Mutating a nanobody against 8-oxo-dGTP diphosphatase

The target was 8-oxo-dGTP diphosphatase from Deferribacterales: MTDVAAAVIFKDNKVFLARRGAAQRLGGFWEFPGGKIEQGESGAEAIIREIKEELGINVQVGGLIGQCVHHYDTWSIRLIVYECDWISGRLVPRVHDDTAWVGADELASYSLAPADVHFVEPVRAIMLSRA

The starting nanobody, numbered sequentially along its chain, was: EVQLVESGGGLVQAGGSLRLSCAASGRTSGILSMGWFRQAPGKERTFVARILELDGSTYYADSVKGRFTISRDNAKNTVYLQMNSLKPEDTAIYYCAAFAEVSEGRYSDYWGQGTQVTVSS

Modelled complex:
Amino acid sequence: MTDVAAAVIFKDNKVFLARRGAAQRLGGFWEFPGGKIEQGESGAEAIIREIKEELGINVQVGGLIGQCVHHYDTWSIRLIVYECDWISGRLVPRVHDDTAWVGADELASYSLAPADVHFVEPVRAIMLSRA
Amino acid sequence: EVQLVESGGGLVQAGGSLRLSCAASGRTSGILSMGWFRQAPGKERTFVARILELDGSTYYADSVKGRFTISRDNAKNTVYLQMNSLKPEDTAIYYCAAFAEVSEGRYSDYWGQGTQVTVSS
Repeated sequence: MTDVAAAVIFKDNKVFLARRGAAQRLGGFWEFPGGKIEQGESGAEAIIREIKEELGINVQVGGLIGQCVHHYDTWSIRLIVYECDWISGRLVPRVHDDTAWVGADELASYSLAPADVHFVEPVRAIMLSRA
Repeated sequence: EVQLVESGGGLVQAGGSLRLSCAASGRTSGILSMGWFRQAPGKERTFVARILELDGSTYYADSVKGRFTISRDNAKNTVYLQMNSLKPEDTAIYYCAAFAEVSEGRYSDYWGQGTQVTVSS
């Protein structure tokens, strides 16, 4: 079981999605960006590190939105999803092949990775409450 | 629980074309994507092309962009790989793959048996 932290990054009433590279596992699917939580690291620390490394931006980590477990052939992940706010930086995607800022009504139209699909409605609800 | 059967491989001269087919059967309703991979002698299996079920979007390895086209026939659960302007470097066993939800919260990759494509100079 691998713990993975994912960031729902809010900016101007939109949330950030990134598309996995075509040759990667789950290539072409969109995701909330993040990465593996390393030994001795909190979920919030992992998000700050991963988002800076992958996208070049700084975020403030807020509350836990939720978590879920997904099973693939020989391995499993626990996806732990946090509400985040964009603070600063210039977006420079280093591992994703596309990016998008999406509104509440657009979120369900993206081909999200299976684990991320569970968070469409919770995220949409947060977006509407923040508007 | 998903079975994949490839067809259409064979011997072709450089510059020629082939069309590969992959028919999916079994529990196909859980399929999220289908695609093609290839393995040349003595090398690792590599990505060729993928099509996503939800929106039909397509993705290609750089080495085949502009020459290969993946498509699907939703009525028959079949994906195709149209291979044009074939080169000797395209010689490989071509495998169909599907990524599918097999039960609630469980996901798996499925592979066909492979079909040989040989491109002669």

All structures and outcomes here came from computation, and none was measured in an assay.

The first variant put asparagine in place of Asp55, a CDR2 residue that hydrogen-bonded to the target's Ser111. This was a predicted loss, and the starting design remained the running best. The complex could not be modelled reliably. Since asparagine is close to aspartate in size, the negative charge may have mattered.

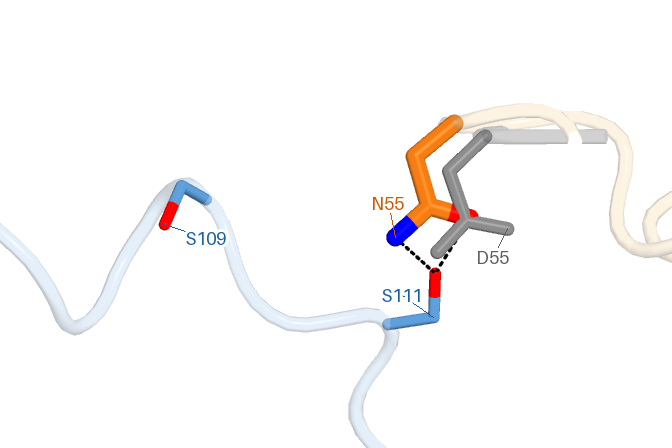
Asparagine in place of Asp55 beside the target's Ser109 and Ser111, with the old side chain gray, the new one orange and target residues blue. Throughout, dashed lines are the polar contacts of just the one model drawn; the text counts only contacts that most of the models share.

The next variant had threonine in place of Gly105 and valine in place of Tyr107, both in CDR3. Gly105 had a backbone hydrogen bond with the target's His71. Tyr107 lay against the target's His70, Tyr72 and Pro114, hydrogen-bonded to His70, and paired its backbone with His71 and Asp73. The modelled interface improved greatly, and this became the running best. Both new residues kept the backbone pairing with His71, and Val107 still touched Tyr72 and Pro114, though no longer His70 or Asp73. Elsewhere, the binder's Leu32 and Phe99 reached the target's Phe29, its Glu104 backbone bonded to the target's His118, and its Asp55 lost the bond to Ser111. Threonine and valine favor an extended backbone, which may have suited pairing with the target's strand, but neither mutation could be credited alone.

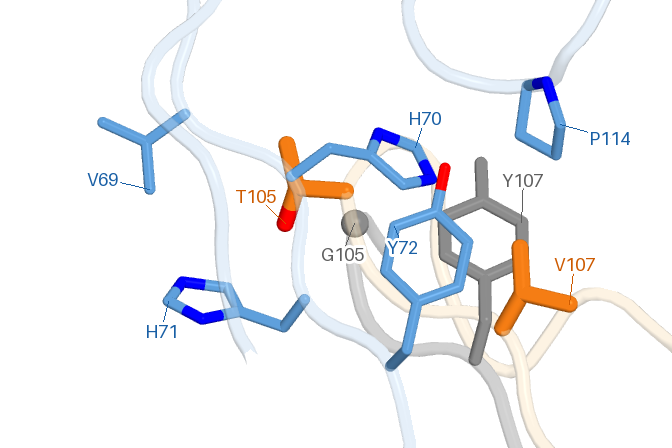
Threonine in place of Gly105 and valine in place of Tyr107, near the target's His70, His71, Tyr72 and Pro114.

Tryptophan was then tried in place of Val107, which paired with the target's His71 backbone and rested on Tyr72 and Pro114. It was predicted to be severely damaging, so valine stayed. No dependable arrangement of the complex emerged. The site had accommodated tyrosine, but the broader indole ring was perhaps too bulky.

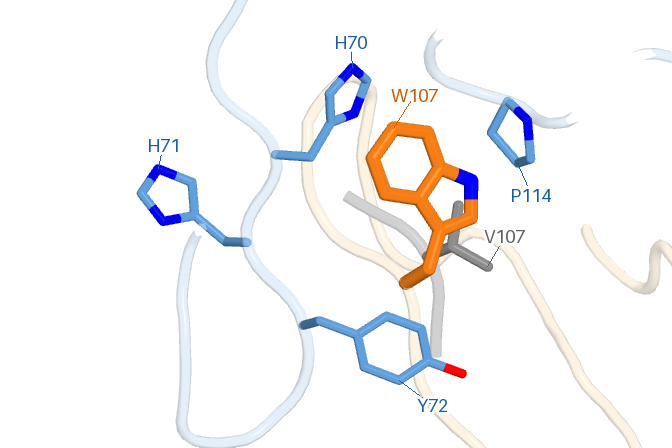
Tryptophan in place of Val107, near the target's His71, Tyr72 and Pro114.

Another variant carried tyrosine in place of Thr105, whose backbone bonded to that of the target's His71. The mutation was predicted to be tolerated, with about the same result, and threonine was retained. Tyr105 preserved the bond and added contact with the target's His118. This suggested that the position worked mainly through its backbone and had room for different side chains.

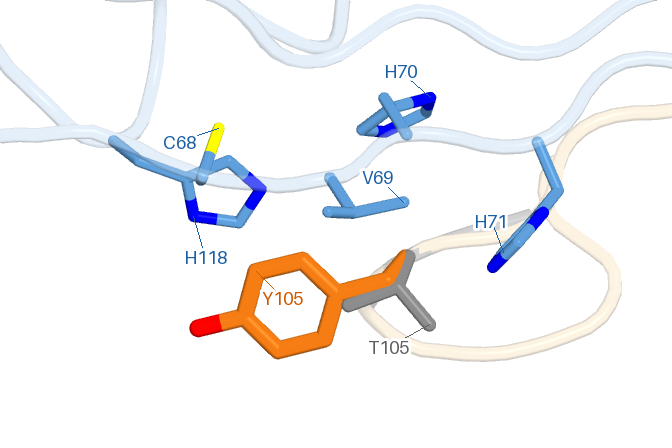
Tyrosine in place of Thr105, near the target's Val69, His70, His71 and His118.

In CDR2, tryptophan went in place of Tyr59, which lay against the target's Arg19, Ala22 and Gly28. The modelled interface deteriorated, and the running best stood. Trp59 touched the same residues, and the binder's Leu52 gained contact with Gly28, so the contacts did not explain the loss.

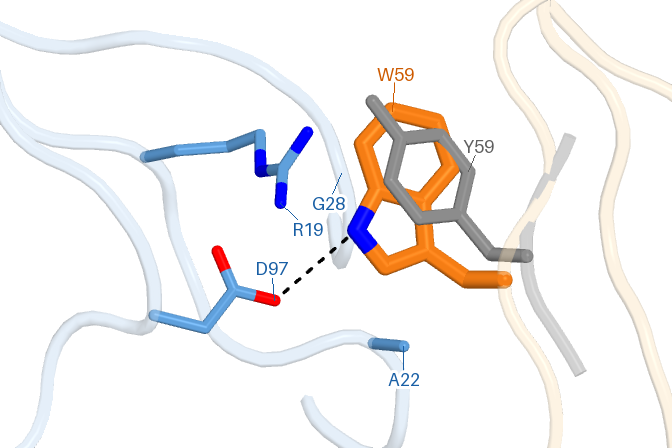
Tryptophan in place of Tyr59, near the target's Arg19, Ala22 and Gly28.

Next came isoleucine in place of Leu54, a CDR2 residue resting on the target's Ser111. The predicted loss was large, and the mutation was dropped. Ile54 only grazed Ser111, and the binder's Phe99 came away from the target's Leu26, Phe29 and Tyr72. New contacts did not compensate: the binder's Leu32 met the target's Pro114, its Arg50 bonded to the target's Gln24 backbone, and its Asp109 formed a salt bridge with the target's Arg25. Branching nearer the backbone may have shifted how the whole nanobody sat.

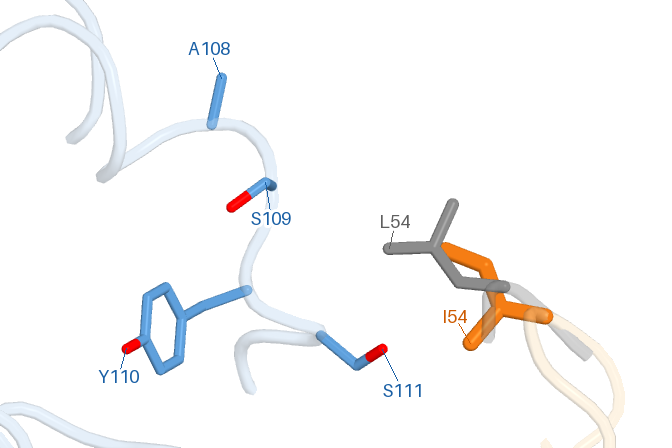
Isoleucine in place of Leu54, near the target's Ala108, Ser109, Tyr110 and Ser111.

A CDR3 variant combined proline in place of Glu104 with leucine in place of Arg106. The Glu104 backbone had bonded to the target's His118, and Arg106 had leaned on the target's His71. The pair was predicted to be highly damaging and was not kept. The nanobody's placement became uncertain. Proline restricts the backbone and lacks an amide hydrogen, while leucine lacks arginine's reach and charge, so either could have been responsible.

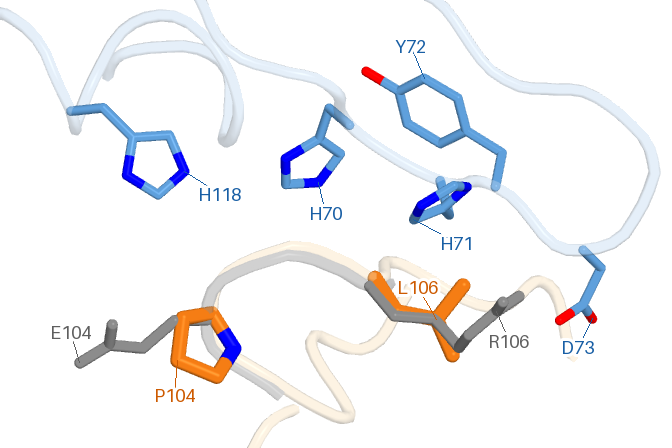
Proline in place of Glu104 and leucine in place of Arg106, near the target's His71 and His118.

Tyrosine was put in place of Leu52, a CDR2 residue in contact with the target's Phe29. The modelled interface deteriorated sharply, and leucine stayed. There was no trustworthy model of the new contacts, but a long, rigid ring may not have fitted where leucine met Phe29.

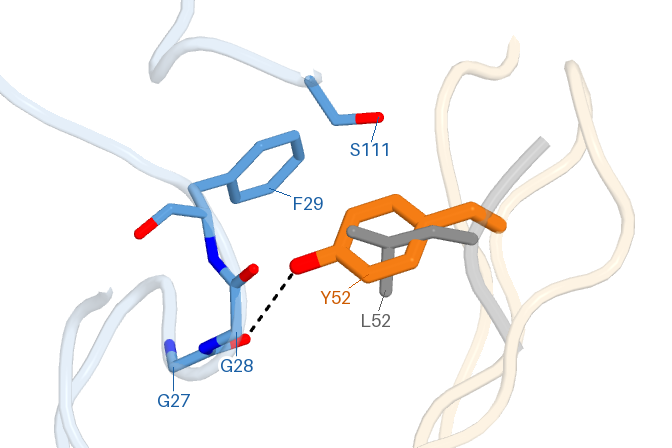
Tyrosine in place of Leu52, near the target's Gly27, Gly28 and Phe29.

The following variant had lysine in place of Leu54, which still rested on the target's Ser111. A large predicted gain made it the running best. Lys54 lay along the target's Ser109, Tyr110 and Ser111 and hydrogen-bonded to the Ala108 backbone. Its long, unbranched chain probably followed this surface and delivered an amino group to a backbone carbonyl, which neither leucine nor isoleucine could do.

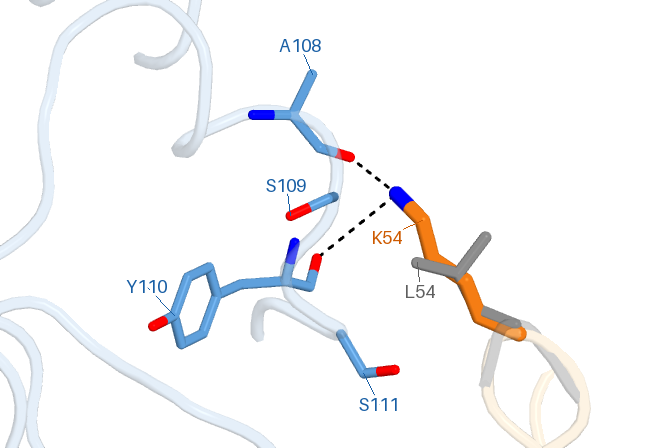
Lysine in place of Leu54, near the target's Ala108, Ser109, Tyr110 and Ser111.

Leucine then went in place of Arg50, a CDR2 residue that touched the target's Gly27 and hydrogen-bonded to the backbones of Ala22 and Gly27. This brought a large predicted loss, and arginine was retained. Leu50 scarcely reached the target's Gly27 and Gly28, and a new bond from the binder's Tyr59 to the target's Arg19 did not make up the difference. The exposed loop backbone apparently needed a long hydrogen-bond donor.

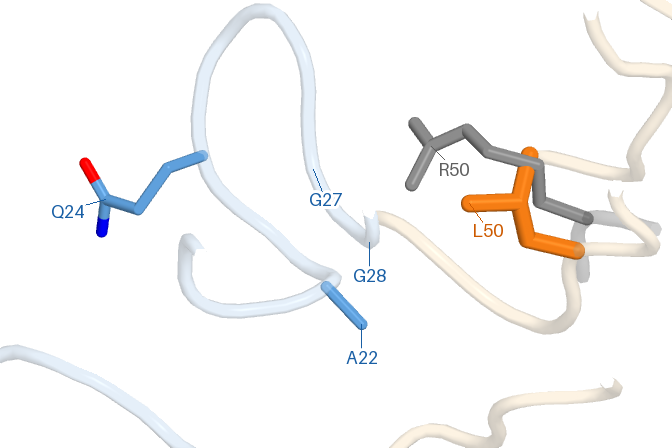
Leucine in place of Arg50, near the target's Ala22, Gln24, Gly27 and Gly28.

Another variant paired asparagine in place of Thr105 with glutamate in place of Ser108. Thr105 had its backbone bond with the target's His71, and Ser108 hydrogen-bonded to the target's Asp73. Together they were predicted to be very damaging, leaving the running best unchanged. Asn105 kept the backbone bond, touched the target's His70 and bonded to His118, which lost its bond to the binder's Glu104. The binder's Asp55 regained the target's Ser111, and its Asp109 formed a salt bridge with the target's Arg25. Glu108, however, replaced a hydrogen bond with a negative charge beside Asp73. Repulsion was a plausible cause, although neither mutation was tested alone.

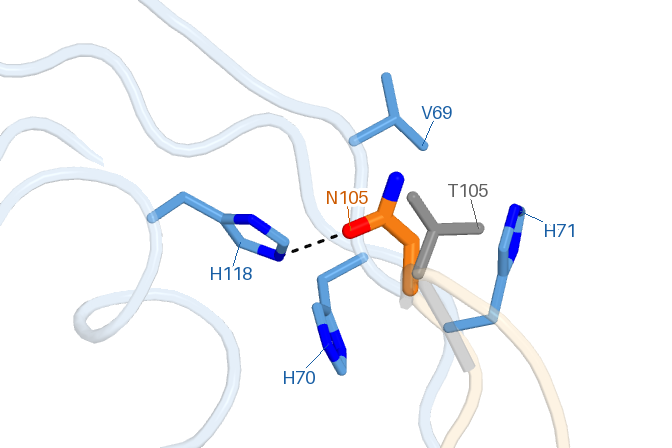
Asparagine in place of Thr105, near the target's His70, His71 and His118.

Histidine in place of Tyr59 was next combined with valine in place of Glu104. Tyr59 had lain against the target's Arg19, Ala22 and Gly28, and the Glu104 backbone had bonded to the target's His118. The combination was predicted to be advantageous and became the running best. Both new residues kept those contacts, and the binder's Asp55 recovered its bond to the target's Ser111. A smaller ring or the removal of a charge may have helped, but the contacts did not reveal which mutation mattered.

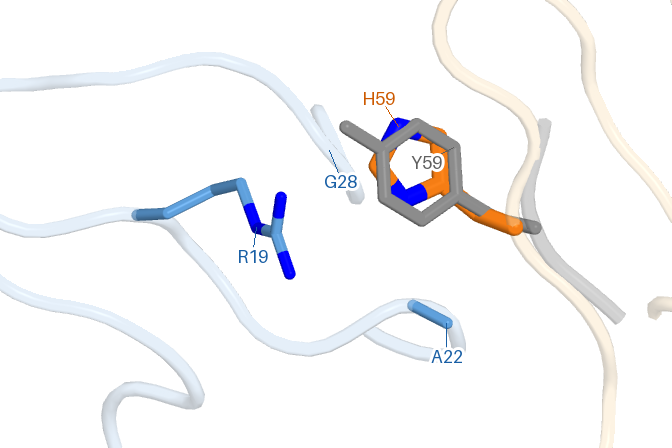
Histidine in place of Tyr59, near the target's Arg19, Ala22 and Gly28.

Serine was tried in place of His59, whose ring met the target's Arg19, Ala22 and Gly28. The modelled interface deteriorated greatly, so histidine stayed. The nanobody could not be positioned with confidence. Serine was probably too small to cover this patch, and since tryptophan had also lost ground, a ring of modest size seemed to fit best.

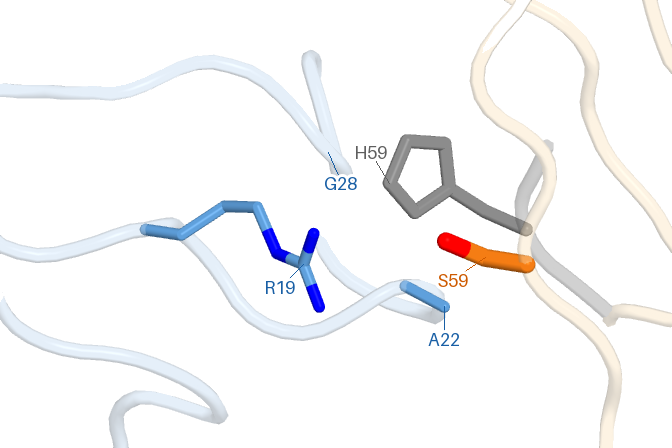
Serine in place of His59, near the target's Arg19, Ala22 and Gly28.

Tyrosine in place of Leu52 was then tested on the updated running best, where leucine still touched the target's Phe29. The result was again a large predicted loss, and the mutation was discarded. As before, no reliable complex was found, suggesting that the intervening mutations had made no room for the ring.

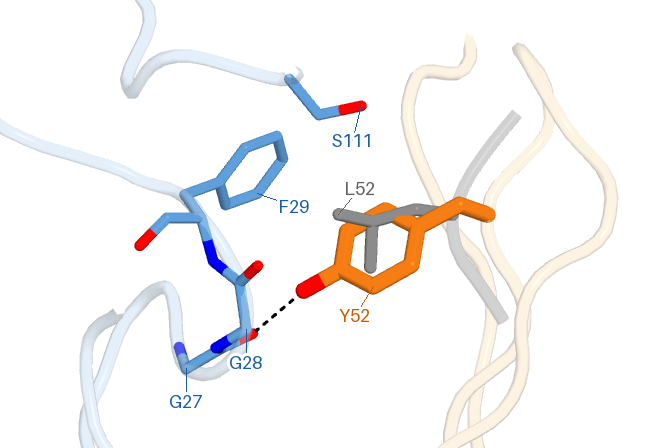
Tyrosine in place of Leu52, beside the target's Gly28, Phe29 and Ser111.

A further variant put glutamate in place of Leu52, at the same contact with the target's Phe29. It was predicted to be strongly damaging, and leucine remained. The binding arrangement was unresolved, but burying a carboxylate against a nonpolar ring would probably have been costly.

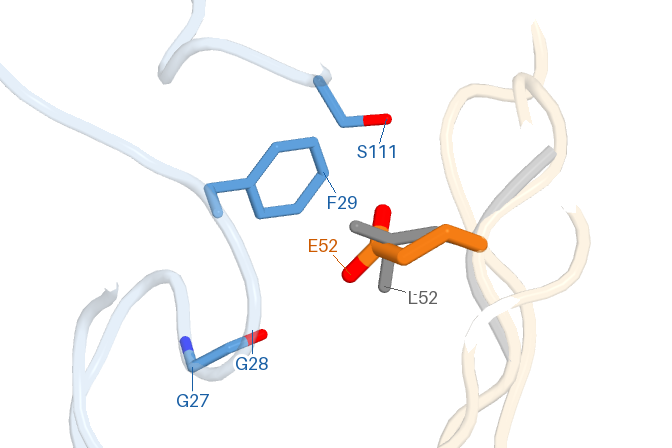
Glutamate in place of Leu52, laid onto the earlier design's pose, near the target's Gly27, Gly28 and Phe29.

The best design overall carried Lys54, His59, Val104, Thr105 and Val107. It showed a large predicted gain over the start, with a confidently modelled interface. Its sequence was: EVQLVESGGGLVQAGGSLRLSCAASGRTSGILSMGWFRQAPGKERTFVARILEKDGSTHYADSVKGRFTISRDNAKNTVYLQMNSLKPEDTAIYYCAAFAEVSVTRVSDYWGQGTQVTVSS

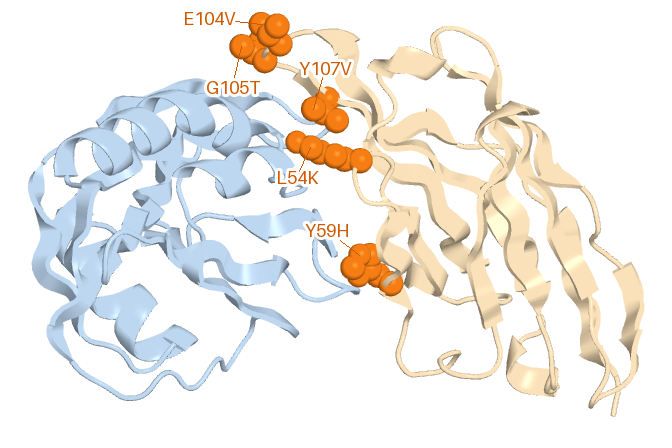
The whole final complex, with the target pale blue, the binder pale orange and the side chains that differ from the start as orange spheres.

Around the target's Phe29, the predictions favored mostly nonpolar contact from the binder's Leu32, Ser33, Leu52 and Phe99, with Phe99 also reaching the target's Leu26, Tyr72 and Pro114. Along the target's stretch from Arg19 to Gly28, where the framework's Phe47 also rested, they favored a long hydrogen-bond donor at binder position 50 and a modest ring at 59. Beside the target's Ala108 to Ser111, they favored a flexible lysine at binder position 54 and aspartate at 55.

In CDR3, the predictions favored backbone hydrogen bonds from positions 105 and 107 to the target's His71 and from 104 to its His118, with a compact valine at 107 and a neutral serine at 108 facing the target's Asp73. They disfavored, in the binder, leucine at 50, tyrosine or glutamate at 52, isoleucine at 54, asparagine at 55, serine or tryptophan at 59, and tryptophan at 107. Proline at 104 with leucine at 106, and asparagine at 105 with glutamate at 108, were disfavored as pairs.